The target was a Gfo/Idh/MocA family protein from Tetragenococcus koreensis, possibly a single domain of it, with the sequence: MRNYQWGIIGTGDIAHQFVSQFKNNQSSISGVAARNFEKTKAFAQEYSIPSAYETVEELLDNPEIDMVYVAVPNNIHHYYITKSLQKGKHVLCGMCQIF

Its binding site comprised an exposed strand edge, a neighbouring patch of aromatic and aliphatic side chains, and a polar loop. The starting design was an 84-residue minibinder: SEEEVEKLFSQFIFEPPPKEESKEEKIDIMSDVVLTLAQQLGKEPDEERVRRILSELLSQEKVENREDWRRIIRKVLIKVLKDQ

Backbone model:
Amino acid sequence: MRNYQWGIIGTGDIAHQFVSQFKNNQSSISGVAARNFEKTKAFAQEYSIPSAYETVEELLDNPEIDMVYVAVPNNIHHYYITKSLQKGKHVLCGMCQIF
Amino acid sequence: SEEEVEKLFSQFIFEPPPKEESKEEKIDIMSDVVLTLAQQLGKEPDEERVRRILSELLSQEKVENREDWRRIIRKVLIKVLKDQ
């Protein structure tokens, strides 16, 4: 019955879509990381996310983050999914399957 | 409806980490995923009902791999979204 914490990897359109509809009171989005730190900070400010990490590795090293939403392009999904699983995170991966 | 659930599973894929988790931890995680996915459809099913359905399913079905996790999450979504 603990409050589960989500980390967001990526700041593109599928990250915006996910975060804008996130309304779960039993869990919270506590952090975001992407390759562009200035975009990461802007994303965190837009959605009132407490932490913008300079690197994805910093986000994944935080033991307080339980769940990760991987919102990066499909060609690099596997890398971030694998890294997140290696750090013991439960992963939800966004598939931008417009086609 | 089942069509809405199929749409969710075309847009989202869940992956559990390679670790042992208790039944209670699985219920906590799966309920959070179910509620989060329902929110992507603009729905807010009852958390206690989601947890009750999960408890029943996990007493009846083994959850050993990622396909098992996905199967359980799908079953719960179909059941709770059928009610609205």
């Amino acid at each position: 019955m603990r409050n589960y914490q989500w980390g967001i990897i990526g700041t593109g359109d599928i990250a915006h879509q996910f975060v804008s509809q996130f309304k779960n009171n039993q869990s919270s989005i506590s952090g975001v990381a992407a390759r562009n730190f200035e975009k990461t900070k802007a994303f965190a400010q837009e959605y009132s996310i407490p932490s913008a990490y300079e690197t994805v590795e910093e986000l994944l090293d935080n033991p307080e983050i339980d769940m990760v939403y991987v919102a990066v392009p499909n060609n690099i999904h596997h890398y971030y999914i694998t890294k997140s699983l290696q750090k013991g995170k439960h992963v939800l991966c966004g598939m931008c399957q417009i086609f | 409806s089942e069509e809405e659930v199929e749409k969710l599973f075309s847009q989202f894929i869940f992956e559990p980490p390679p670790k042992e988790e208790s039944k209670e931890e699985k219920i906590d995680i799966m309920s959070d995923v179910v509620l989060t996915l329902a929110q992507q459809l603009g729905k807010e099913p009852d958390e206690e009902r989601v947890r009750r359905i999960l408890s029943e399913l996990l007493s009846q079905e083994k959850v050993e791999n990622r396909e098992d996790w996905r199967r359980i999450i799908r079953k719960v979504l179909i059941k709770v979204l059928k009610d609205q």

Nothing was tested in an assay; all structures and effects on binding were model predictions.

Initially, binder residues 11–15 paired with target residues V91–M95, the following binder loop passed target H90, and binder helix 2 lay across target Y4, W6, F18 and M67. All mutations were in the binder, and each trial modified the incumbent, the best design up to that point.

In trial 1, F12M, E15A, I29V and L35K were predicted to be strongly detrimental to binding relative to the incumbent. On the binder strand, F12 had touched target F18, Y69 and L92, whereas methionine reached only L92. A15 kept its backbone hydrogen bond to target V91, V29 kept its partners, and K35 moved from target Q26 to N24. The missing aromatic ring was a plausible cause, although it was not tested alone.

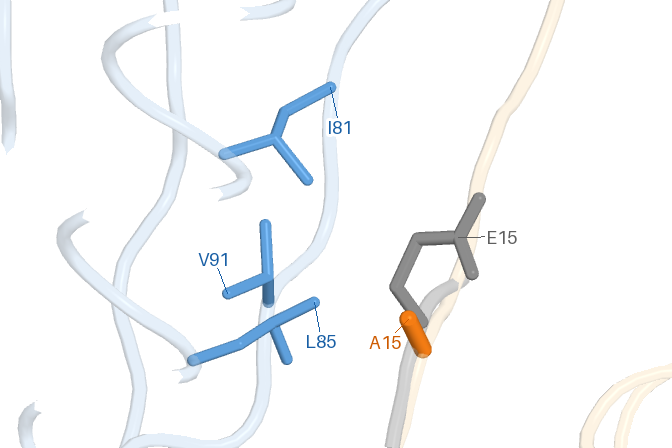
E15A beside target I81, L85 and V91, with the old side chain in gray, the new one in orange and target residues in blue. Each close-up shows one of several predicted models, with close polar atoms joined by dashes; the discussion ignores those that don't recur across predictions.

In trial 2, the F12H, I13V, T36A variant was expected to bind much less avidly than the incumbent. H12 hydrogen-bonded to target Y69 but lost F18, while V13 added contact with target M95. In helix 2, A36 no longer reached target F22, and binder D32 parted from target W6. The new interactions apparently could not offset poorer coverage of the aromatic patch.

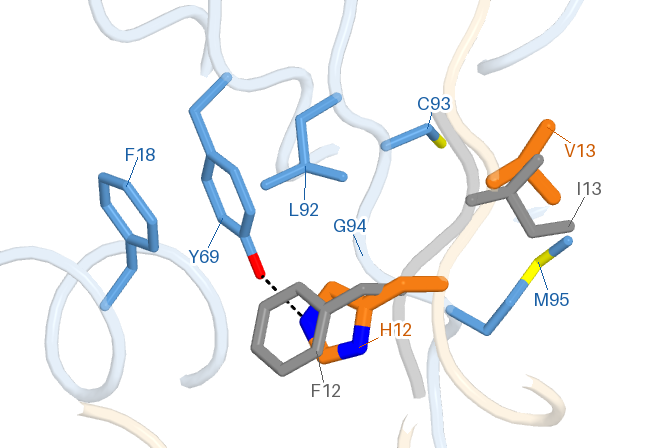
F12H and I13V with target F18, Y69, L92 and M95.

With the incumbent as the baseline, F14Y, P17A, E25L and L37P in trial 3 sharply lowered predicted affinity. The binder could not be placed reliably, so its new contacts were unknown. F14 had rested against target H90 and V91, and L37 against target L92. Proline lacks a backbone amide hydrogen and may have distorted helix 2 at position 37.

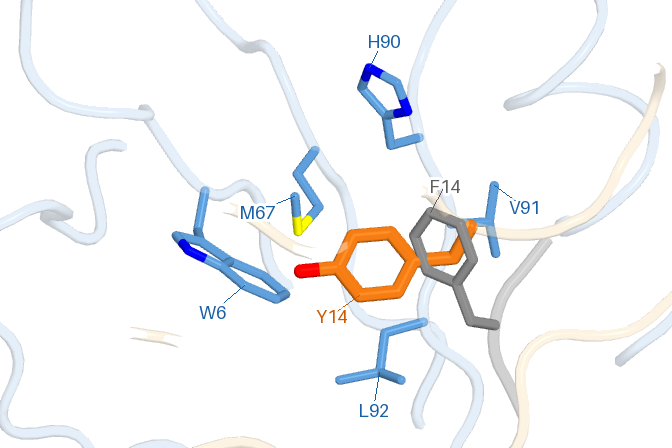
F14Y near target M67, H90, V91 and L92.

Computed affinity after F14L, D28Q, I29L and D32N in trial 4 stood far below that of the incumbent. Again, no dependable complex emerged. Binder F14 and I29 had both touched target H90, from the strand and helix 2 respectively, so reshaping them together may have spoiled a shared surface.

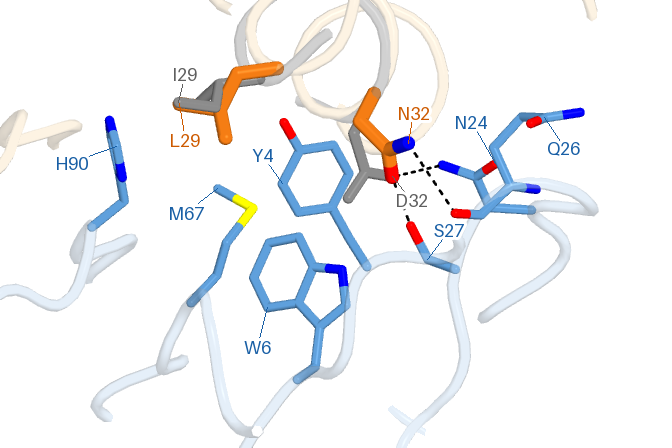
D32N and I29L with target Y4, W6, S27, M67 and H90.

In trial 5, I13V, K19R and D32I were predicted to benefit binding relative to the incumbent, and all three were carried forward. D32 had hydrogen-bonded to target W6 and S27; isoleucine gave up those bonds and nestled among target M1, Y4, W6, Q26, S27 and M67. This largely nonpolar environment probably suited a hydrocarbon better than a carboxylate, which is costly to bury. V13 added target M95, R19 retained the bond to the target G88 backbone, and binder D28 and S31 gained hydrogen bonds to target Y4 and Q26, respectively. No single mutation could be credited.

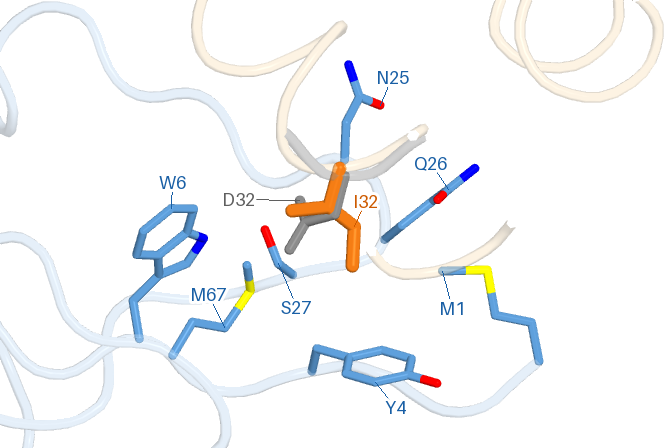
D32I among target M1, Y4, W6, Q26, S27 and M67.

The F12M, E21K, L35A variant of trial 6 was expected to bind less avidly than the new incumbent. M12 only grazed the target strand, where phenylalanine had lain against Y69 and L92. In the binder loop, K21 lost the glutamate's hydrogen bond to target H90, while position 35 remained peripheral. Binder T36 and L37 also lost hydrophobic contacts, suggesting that the loosening extended to helix 2.

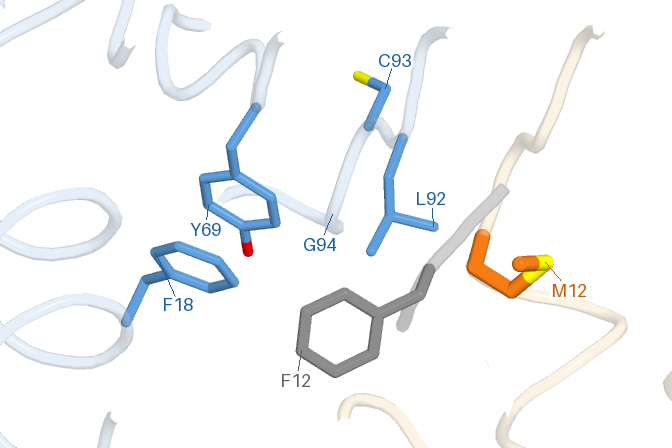
F12M beside target F18, Y69 and L92.

Against the incumbent, S10A, P16D, E44L and R51F in trial 7 greatly lowered modelled affinity. D16 gained a hydrogen bond to target H90, but L44, in the loop after helix 2, could not keep the salt bridge to target K23. A10 and F51 made no lasting target contact. Losing the charge pair and the rigidity of P16 may have outweighed the new bond.

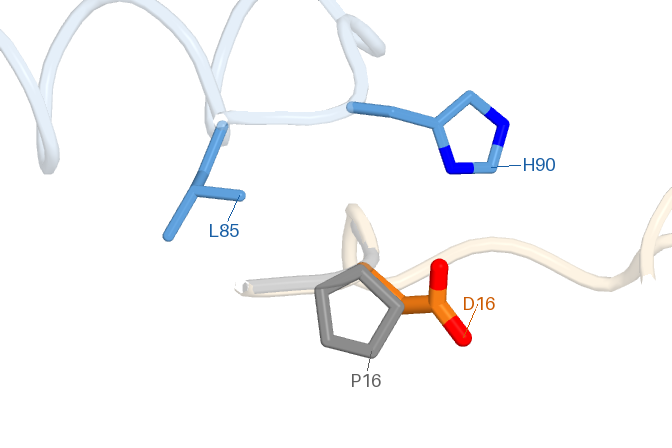
P16D near target L85 and H90.

Predicted affinity after E21M, I29W and I32N in trial 8 fell far below the incumbent's, and the binding geometry was left uncertain. I29 had fitted among target Y4, M67 and H90, where tryptophan may have been too bulky. N32 restored polarity at a position that had faced nonpolar groups, and M21 removed a hydrogen-bonding partner of target H90.

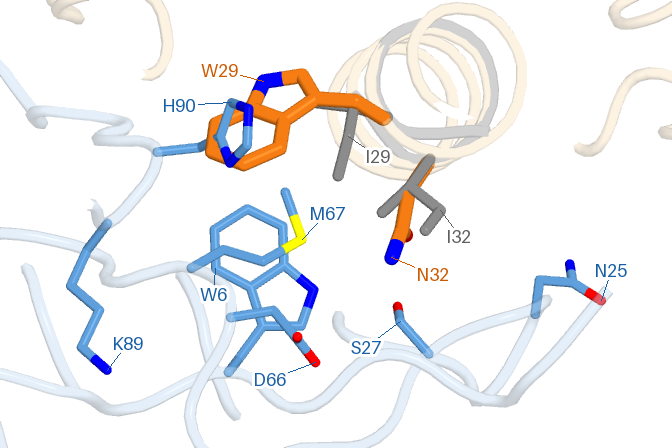
I32N and I29W, laid onto the earlier design's pose, with target W6, S27, M67 and H90.

In trial 9, I32L, Q39W and Q40M were predicted to be detrimental relative to the incumbent. L32 lost target W6, hinting that shape mattered there as well as hydrophobicity. Further along helix 2, Q39 and Q40 had hydrogen-bonded to the target backbone at K23 and F18. Their replacements added contacts with target F22 and Q21 but forfeited both bonds.

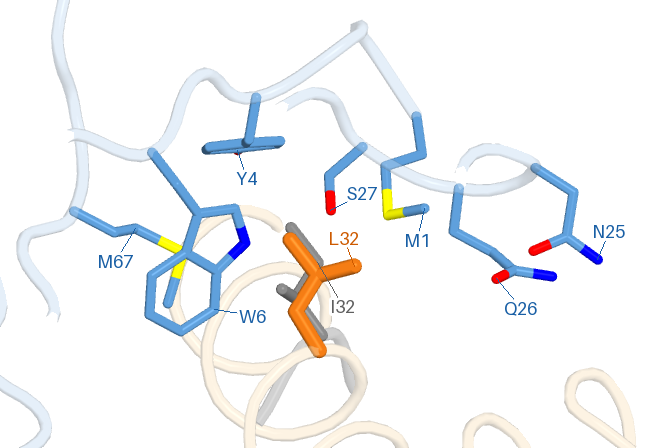
I32L among target Y4, W6, Q26, S27 and M67.

The L37F, Q39M, E44S variant of trial 10 was expected to bind far less avidly than the incumbent. F37 touched only target L92, as leucine had. M39 lay along target Q21–K23 without a backbone hydrogen bond, S44 lost the salt bridge to target K23, and binder Q40 lost its bond to target F18. Added nonpolar contact seemed a poor substitute for these polar links.

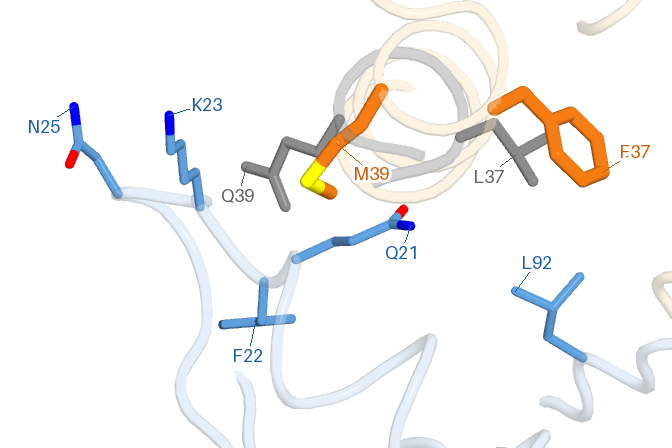
Q39M and L37F with target Q21, F22, K23 and L92.

With the incumbent as the reference, F12L, V33K, Q39Y and R51Y in trial 11 markedly lowered computed affinity. The binder shifted, bringing K33 against target H90 and Y51 against target M1, while L12 scarcely reached target L92. Backbone bonds from binder Q11 and V13 to target M95 and C93 disappeared, as did the bond from position 39 to target K23. Partial unpairing of the strand probably contributed.

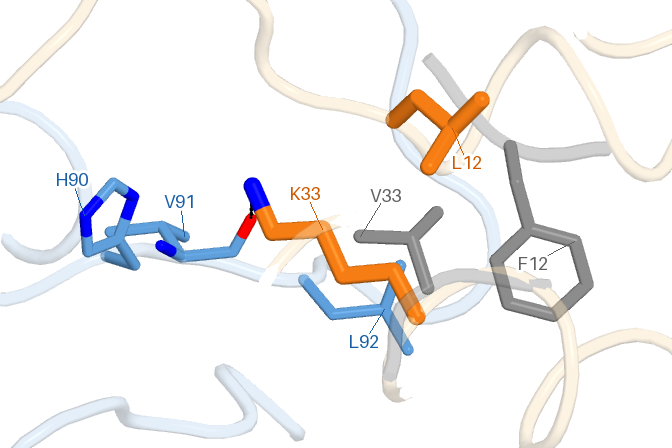
F12L and V33K near target H90, V91 and L92, with the old binder laid onto the new pose.

Modelled affinity after Q11G, D28L and S31H in trial 12 stood well below that of the incumbent. G11 preserved the backbone bond to target M95, although glycine may have destabilized the end of helix 1. L28 still touched target M1 and Y4 but could not hydrogen-bond to the tyrosine, and H31 lost serine's bond to target Q26. Both helix 2 mutations thus removed polar links without adding partners.

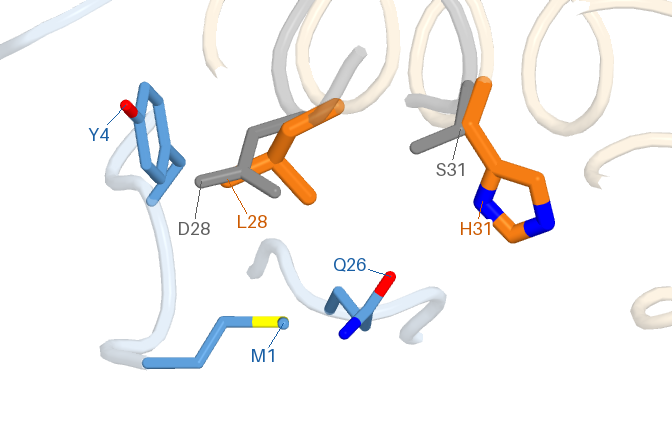
D28L and S31H with target M1, Y4 and Q26.

In trial 13, V13L, F14M, L35I and Q39N were predicted to impair binding relative to the incumbent. L13 exchanged target M95 for C96, and M14 lost target V91. I35 met target N24, and N39 bonded to the backbone of both target K23 and N24. A poorer fit along the strand, where β-branched and aromatic residues are generally favored, may have outweighed these gains.

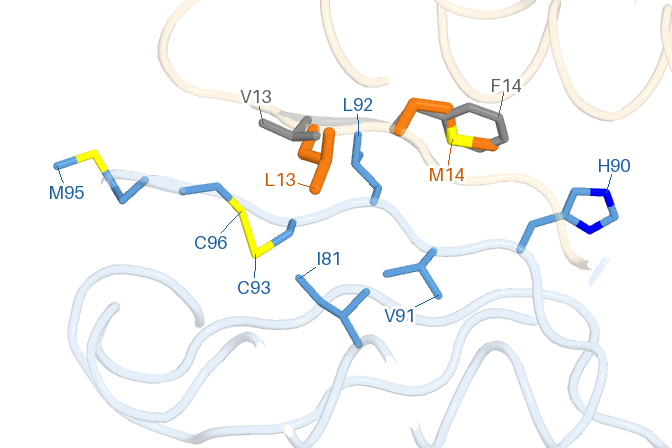
V13L and F14M along target H90, V91, L92, M95 and C96.

The P17A, I27V, Q39N, E47P variant of trial 14 was expected to bind more avidly than the incumbent, and all four mutations were retained. A17 kept proline's contacts with target G88–H90 and added a backbone hydrogen bond to H90. N39, shorter than glutamine, kept the target K23 backbone bond and engaged both the backbone and side chain of target N24. Binder R19 and T36 gained bonds to target H90 and N24, respectively. V27 lay outside the interface, and P47 in helix 3 touched target Q26 without glutamate's hydrogen bond. The new bonds plausibly compensated for this and other losses, including the binder E44 salt bridge, but the mutations were not separated.

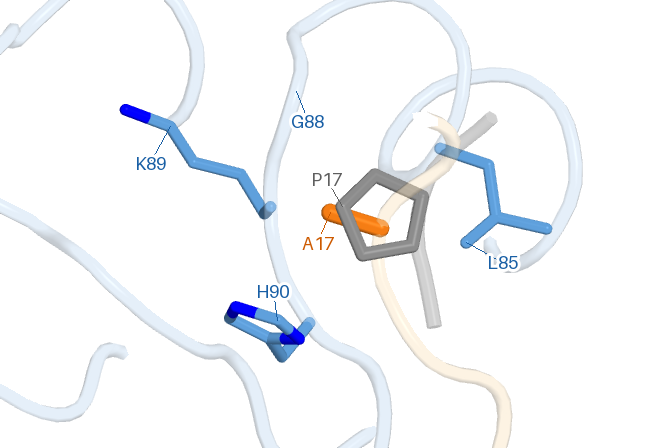
P17A beside target L85, G88, K89 and H90.

With the new incumbent as the baseline, T36P, N39Q and Q40L in trial 15 steeply lowered predicted affinity. P36 lost target W6 and the bond to N24, Q39 also let go of target N24, and L40 could not bond to the target F18 backbone. Proline may additionally have strained helix 2. The salt bridge from binder E44 to target K23 returned without rescuing the design.

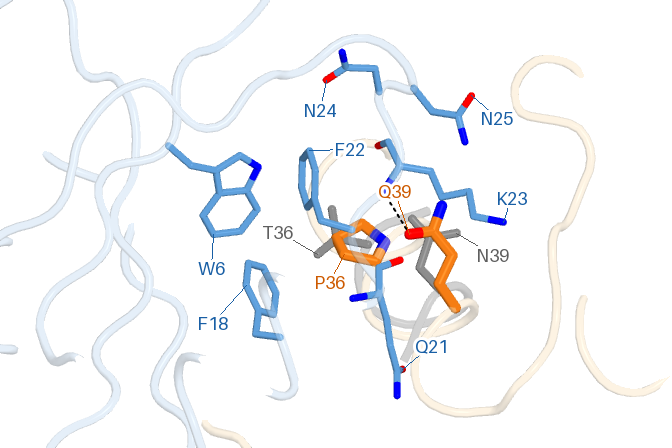
N39Q and T36P with target W6, F18, F22, K23 and N24.

Computed affinity after A17K, V33A and N39Y in trial 16 stood below that of the incumbent. K17 reproduced alanine's contacts, but nearby binder R19 lost its bonds to target G88 and H90. Y39 traded the bonds to target K23 and N24 for one to N25, and A33 made no stable contact. Weaker hydrogen bonding in both regions was a likely explanation.

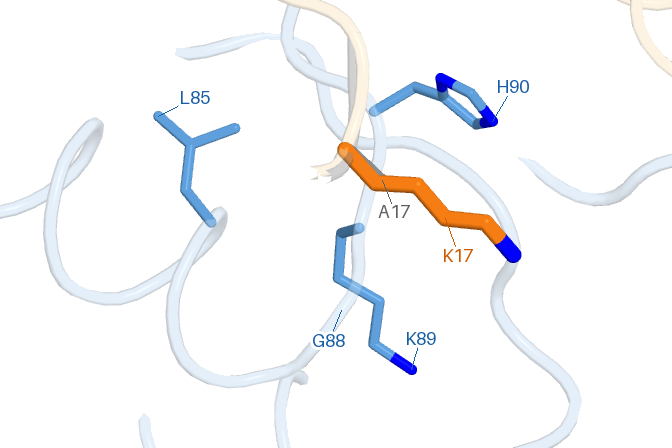
A17K beside target L85, G88, K89 and H90.

In trial 17, F14Y, E25Y, I32T and E44L were predicted to be detrimental relative to the incumbent. Both tyrosines hydrogen-bonded to target H90, but binder R19 and E21 ceased to, and Y14 lost target V91 and L92. L44 still touched target K23. The smaller, more polar T32 retained only target M67, probably leaving the patch around Y4 and W6 underfilled.

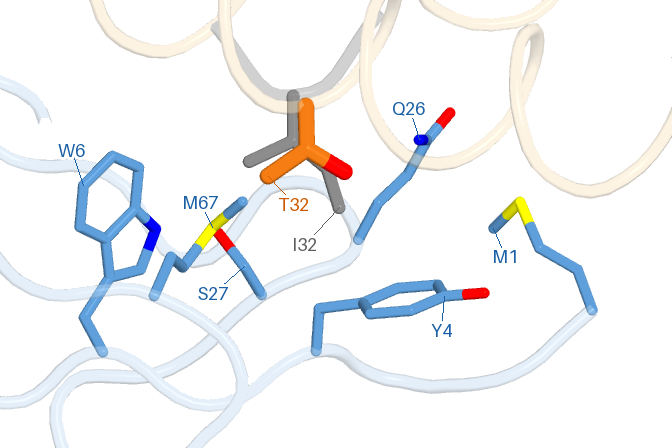
I32T among target Y4, W6, Q26, S27 and M67.

The F14K, E25M, D28M, P47Q variant of trial 18 was expected to bind much less avidly than the incumbent. Its placement was too uncertain to assign contacts. K14 put a charge where a ring had covered target H90–L92, and M28 removed the carboxylate that had bonded to target Y4; either could have contributed.

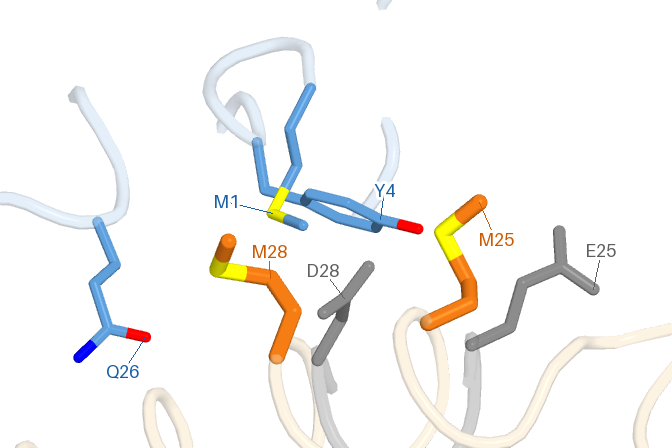
D28M and E25M near target M1, Y4 and Q26.

Compared with the incumbent, E15H, I29Y, V33A and L37I in trial 19 lowered modelled affinity. H15 added side-chain contact with target I81 and V91, while Y29 reached target D66 and hydrogen-bonded to R2. I37 kept target L92, A33 stayed clear of the target, and only the contact between binder F14 and target V91 was lost. The contacts did not readily explain this result.

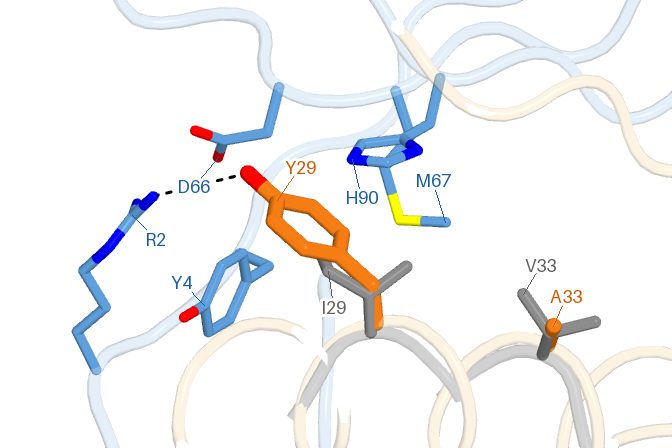
I29Y and V33A with target R2, Y4, D66, M67 and H90.

The best design overall came from trial 14 and was predicted to bind better than the start. It carried I13V, P17A, K19R, I27V, D32I, Q39N and E47P: SEEEVEKLFSQFVFEPAPREESKEEKVDIMSIVVLTLANQLGKEPDPERVRRILSELLSQEKVENREDWRRIIRKVLIKVLKDQ

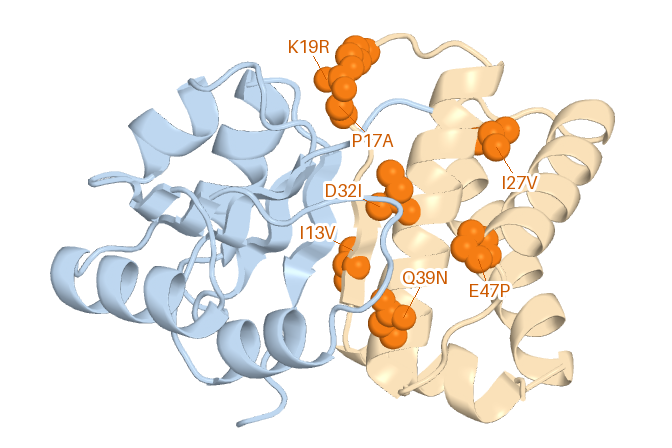
The final complex, with the target in pale blue, the binder in pale orange and side chains that differ from the start as orange spheres.

Because mutations always came in groups, preferences at single positions remained inferences. The predictions favored a binder strand paired with target V91–M95, bearing phenylalanines at 12 and 14 to cover target Y69 and H90–L92, followed by a loop in which A17, R19 and E21 hydrogen-bonded to target H90. On helix 2, they favored isoleucines at 29 and 32 over the target Y4, W6 and M67 patch, with D28 bonding to target Y4 and L37 against target L92. Polar side chains suited the far end of that helix, where T36, N39 and Q40 bonded to target N24 and the backbone at K23 and F18. Designs fared worse in the predictions when they replaced either phenylalanine, put proline in helix 2, placed a polar residue at 32, or traded the hydrogen bonds at 28, 39 and 40 for hydrophobic bulk.